Client: The target's site includes an arginine at the very tip of its chain. The protein is an AbrB/MazE/SpoVT family DNA-binding domain-containing protein from Acetobacteraceae, and my binder is a nanobody, numbered sequentially rather than by an antibody scheme.

Target: MAHNYAKPLTEQVRIERVLSRIPQDWGIRVERVPSQGWKAYLHPPEYDEQEGMFFETLAEALEDIWRKMRR

Starting nanobody: QVQLQESGGGLVQAGGSLRLSCAASGSKKKPLEMGWYRQAPGKQRELVAVIIIPDTDYADSVKGRFTISRDNAKNTVYLQMDSLRPEDTAVYYCNARPRINSPEDYWGQGTQVTVSS

Consultant: That arginine is R71, in a site made mostly of loops. None of these binders has been made or assayed, so every structure and outcome is a prediction.

Client: What about P98K in CDR3? The proline's backbone hydrogen-bonds to target Q50.

Consultant: It ranks about the same and is not kept. Lysine preserves that bond and adds a salt bridge to target D48, perhaps redundantly, since binder R99 already pairs with it.

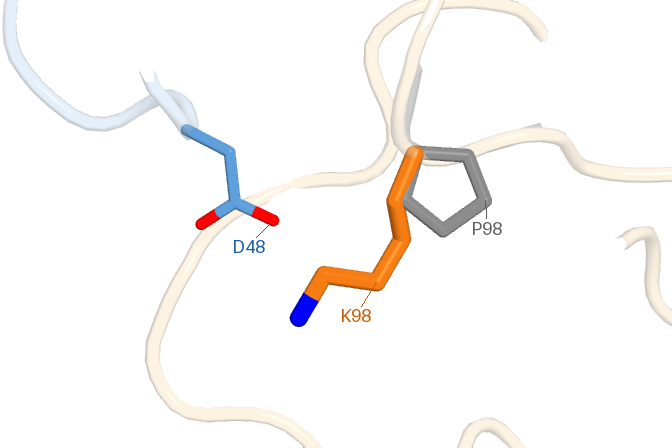
P98K beside target D48, with the old side chain gray, the new one orange and target residues blue. In every panel, a dashed line is a polar contact in that particular model; the text counts only contacts that most of the models share.

Client: And K30R/I52L? In CDR1, K30 lies against target E46 and Y47, making a backbone hydrogen bond and a salt bridge with E46. In CDR2, I52 touches target M69 and R71.

Consultant: This variant ranks better and becomes the running best. R30 loses the salt bridge but keeps the rest, while L52 has the same partners as isoleucine. The fit may be snugger, but neither mutation can take the credit alone.

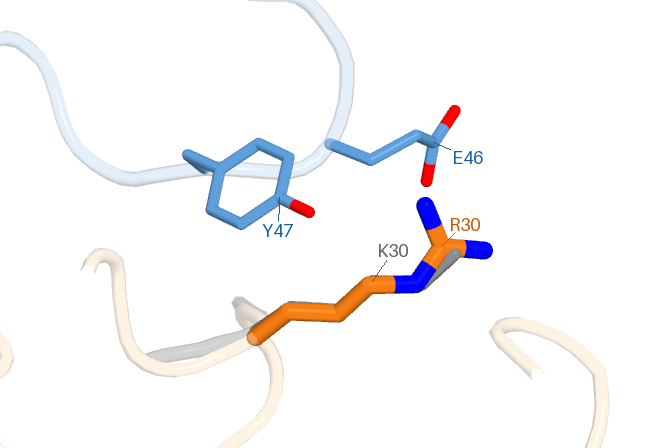
K30R with target E46 and Y47.

Client: D105 in CDR3 has no lasting contact with the target. What does D105E do?

Consultant: It is predicted to bind more tightly and is carried forward. Glutamate makes no steady contact either, so the interface offers no explanation.

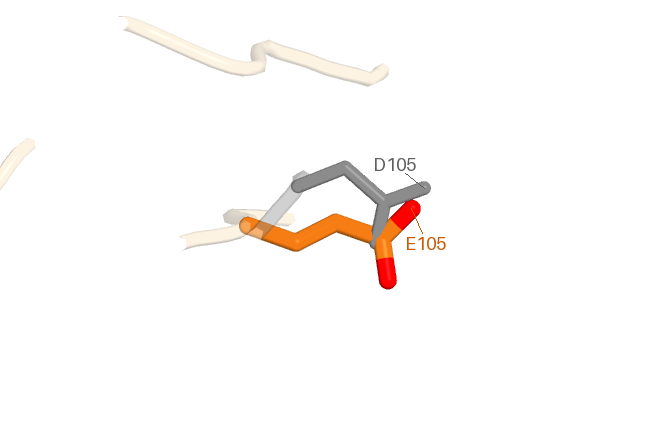
D105E, with no target residue close enough to draw.

Client: How about N101V? This CDR3 asparagine hydrogen-bonds to target K68 and the E51 backbone, and rests on M53.

Consultant: It ranks worse than the running best. Valine retains only the M53 contact, and its side chain cannot form hydrogen bonds, which probably accounts for the drop.

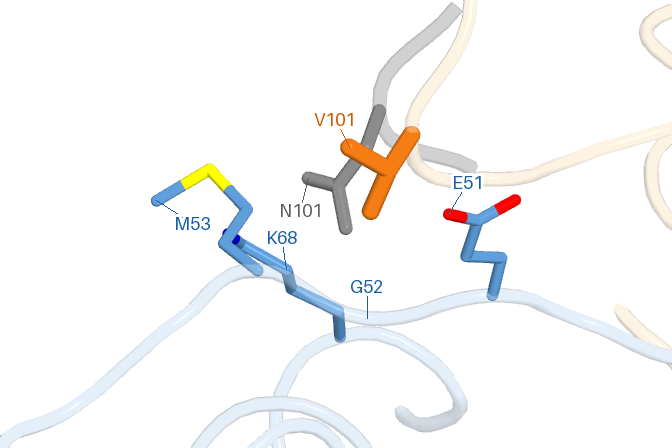
N101V with target E51, G52, M53 and K68.

Client: What of L32F/I100Y? L32 in CDR1 touches target Q50 and M69. I100 in CDR3 sits against Q50, I65, K68 and M69, with a backbone hydrogen bond to Q50.

Consultant: The pair ranks far worse, and the binder cannot be placed reliably. Aromatic rings may be too bulky around M69, though either mutation could be responsible.

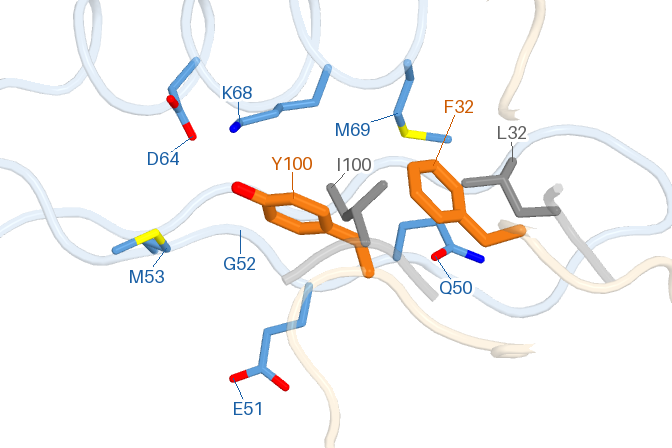
L32F/I100Y with target Q50, E51, G52, M53, D64, K68 and M69.

Client: And P54D, at a CDR2 proline with no steady target partner?

Consultant: It is predicted to bind much more tightly, making it the running best. Aspartate gains no stable contact. A changed loop shape or attraction to the target's basic tail might help, but that is conjecture.

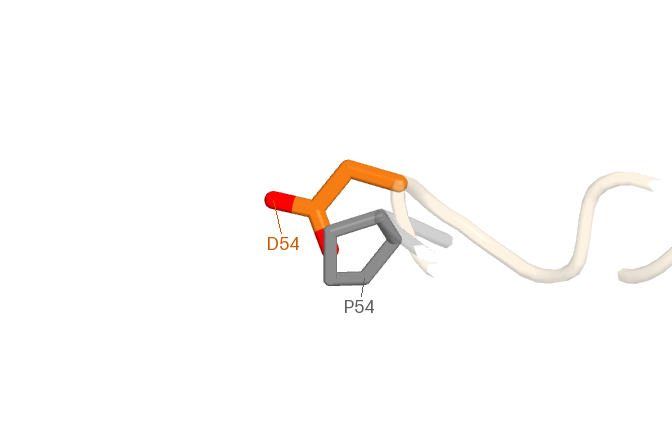
P54D, with no target residue within drawing range.

Client: What happens with R30I/N101D? R30 touches target E46 and Y47 and bonds to the E46 backbone, while N101 holds E51, M53 and K68.

Consultant: That ranks far worse. I30 keeps both neighbors but loses the backbone bond. D101 forms a salt bridge with K68, yet loses the E51 bond and sits near the like charge of target D64. Aspartate cannot donate a hydrogen bond as asparagine does, which may matter, but the two mutations' effects are entangled.

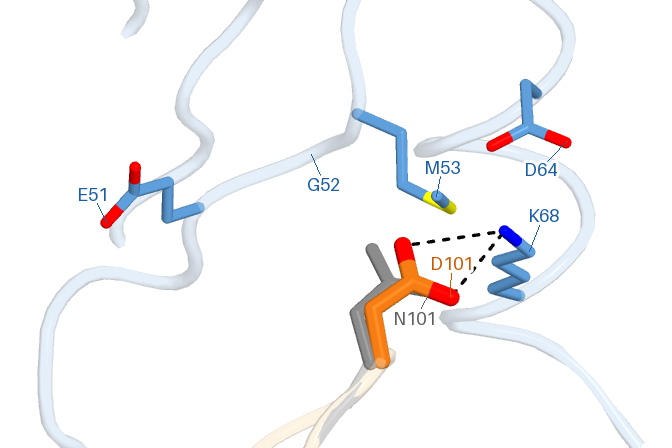
N101D with target E51, G52, M53, D64 and K68.

Client: How does D55F fare? In CDR2, D55 forms a salt bridge with target R70, touches R71 and hydrogen-bonds to its backbone.

Consultant: It is expected to bind more weakly. The ring lies against both arginines, but that apparently cannot replace the charge pairing and hydrogen bond.

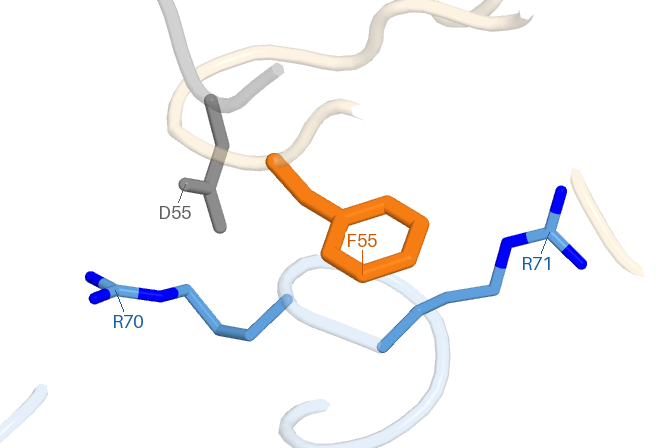
D55F with target R70 and R71.

Client: What about P98K on the current running best, where proline still bonds to target Q50 through its backbone?

Consultant: The ranking is again essentially unchanged, so proline stays. The Q50 bond survives and the D48 salt bridge reappears, with no evident benefit.

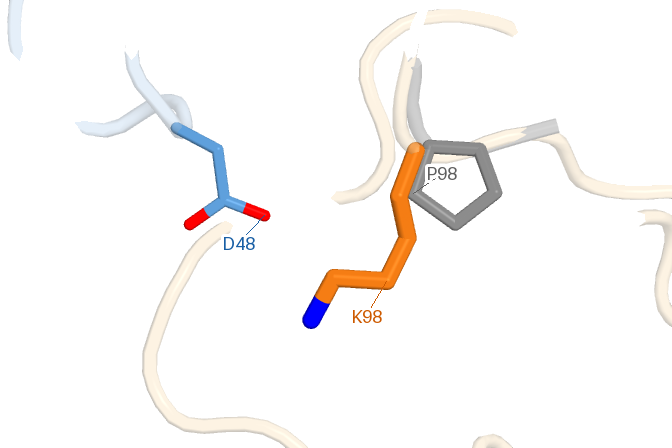
P98K next to target D48.

Client: And I100T/N101P? These neighbors together cover target Q50, E51, M53, I65, K68 and M69.

Consultant: The variant is predicted to bind much more weakly. T100 keeps the Q50 backbone bond and touches K68, but loses I65 and M69. P101 reaches only M53. Hydrophobic contact and hydrogen bonds disappear together, and both losses plausibly contribute.

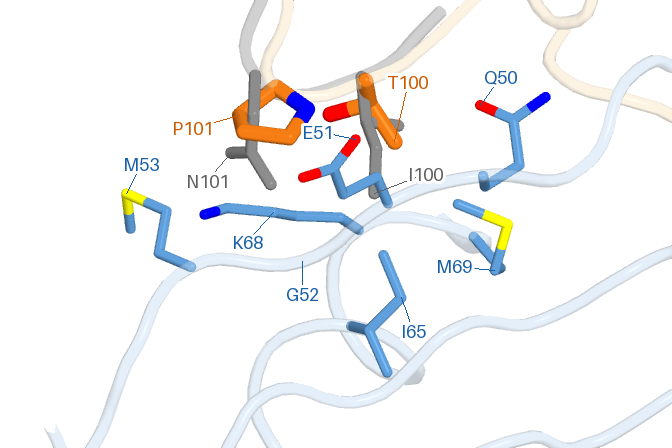
I100T/N101P with target Q50, E51, G52, M53, I65, K68 and M69.

Client: M34 in CDR1 makes no consistent target contact. What about M34F?

Consultant: It ranks roughly level and is not adopted. Phenylalanine does not engage the target either.

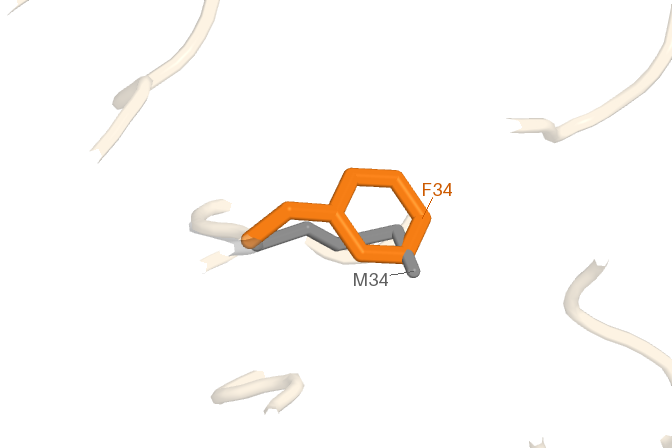
M34F, with no target residue near enough to show.

Client: What of P31S/E33D in CDR1? P31 grazes target Y47, and E33 forms a salt bridge with R71.

Consultant: It ranks far worse, with no trustworthy binding arrangement. The shorter acid may fall short of R71, or serine may loosen the loop, but this variant cannot distinguish the two.

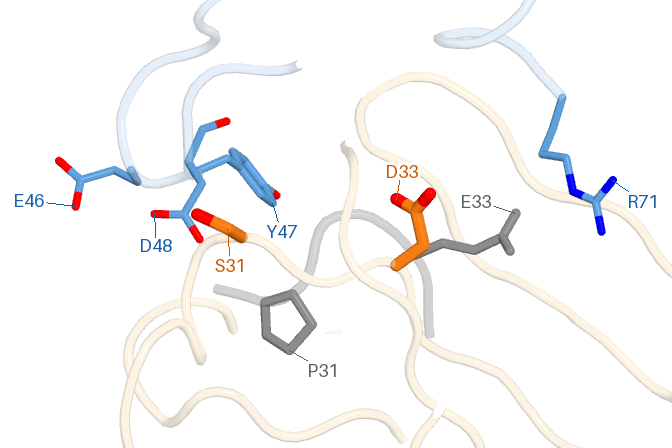
P31S/E33D laid onto the earlier design's pose, with target E46, Y47, D48 and R71.

Client: And R99N, at the CDR3 arginine that pairs with target D48?

Consultant: The prediction is weaker binding. Asparagine hydrogen-bonds to target Q50 instead, which seems a poor trade for a salt bridge to this acidic loop.

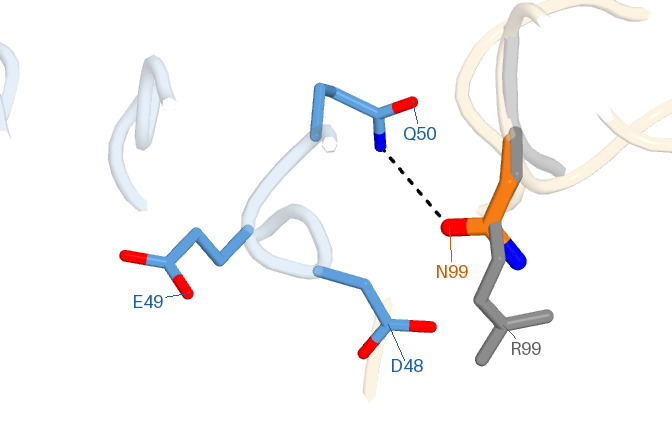
R99N with target D48, E49 and Q50.

Client: How about E33R/L52V? E33 pairs with target R71, and L52 touches M69 and R71.

Consultant: It ranks worse. Valine keeps both partners, while R33 has no steady contact. Reversing the charge beside R71 is the likelier cause, although the smaller valine may contribute.

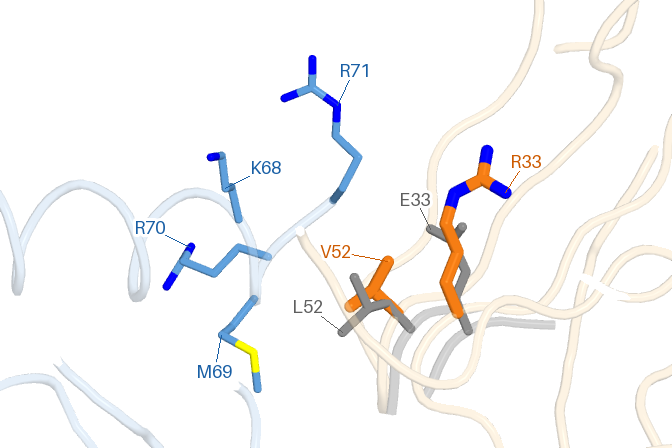
E33R/L52V with target K68, M69, R70 and R71.

Client: What does D55N do, given the aspartate's salt bridge to target R70 and hydrogen bond to R71?

Consultant: It is predicted to bind more weakly. Asparagine still touches R71 but makes neither bond. Since it is nearly the same shape, this result, along with D55F, suggests that the negative charge matters.

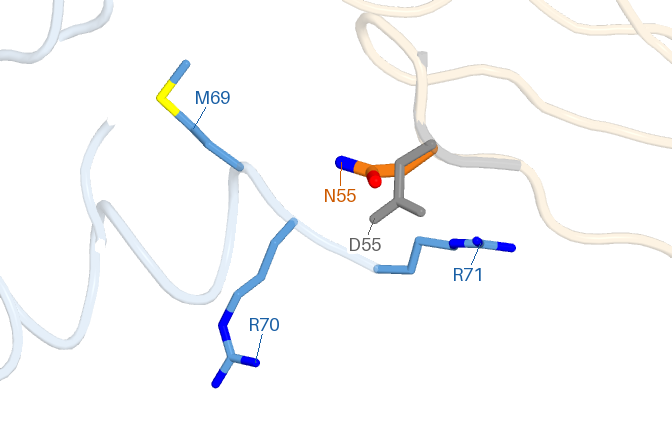
D55N with target M69, R70 and R71.

Client: And P31I/M34F? P31 only brushes target Y47, and M34 has no stable partner.

Consultant: This ranks better and becomes the running best. I31 also just brushes Y47 and F34 gains no partner, so contacts do not explain it. M34F alone changes little, which points to P31I or to the combination.

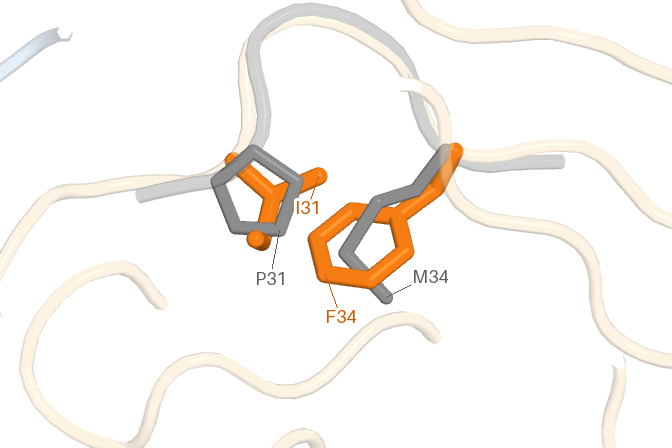
P31I/M34F, with no target residue close enough to appear.

Client: What about L52P, where leucine rests against target M69 and R71?

Consultant: It ranks far worse. Proline hardly reaches M69, and R71 loses its contacts with binder positions 33, 50, 52 and 55. Proline probably distorts CDR2 and undoes the cradle around that arginine.

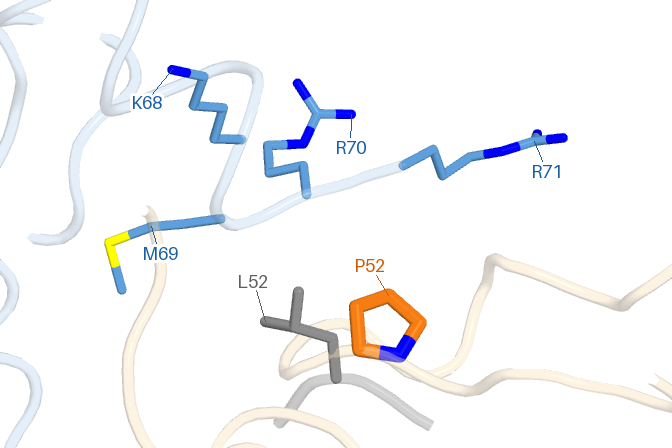
L52P with target K68, M69, R70 and R71.

Client: Which design is best overall?

Consultant: The one carrying K30R/P31I/M34F/I52L/P54D/D105E. It ranks far better than the start, and its interface is modelled with confidence.

Final nanobody: QVQLQESGGGLVQAGGSLRLSCAASGSKKRILEFGWYRQAPGKQRELVAVILIDDTDYADSVKGRFTISRDNAKNTVYLQMDSLRPEDTAVYYCNARPRINSPEEYWGQGTQVTVSS

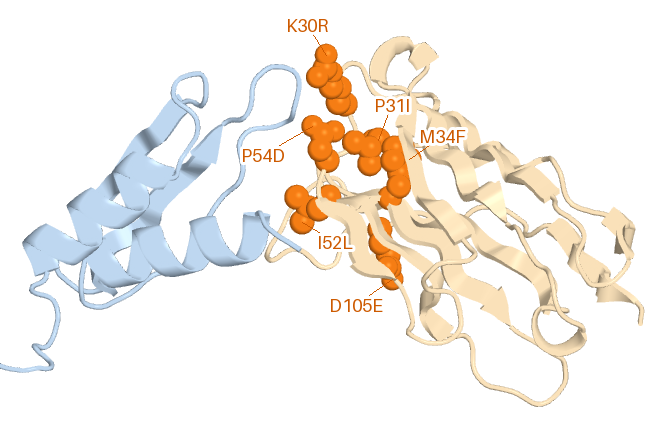
The final complex, with the target pale blue, the binder pale orange and side chains that differ from the start as orange spheres.

Client: So what does this target want from a binder?

Consultant: The predictions favor matching its charges: binder E33 and D55 for the target's R71 and R70, and binder R99 for its D48. They favor aliphatic side chains at binder 32, 52 and 100 around target M69, and asparagine at 101 for hydrogen bonds to target E51 and K68. Binder K29, R30 and I53 flank target Y47 in the final model, with I53 also reaching W26 and P44. Away from the main contacts, they prefer D54, E105 and I31 with F34, for unclear reasons.

They argue against neutralizing 55 or 99, and against valine at 101 or proline at 52. Paired mutations also caution against aromatics at 32 and 100, shortening or reversing the acid at 33, and shrinking 100, though individual blame there is uncertain.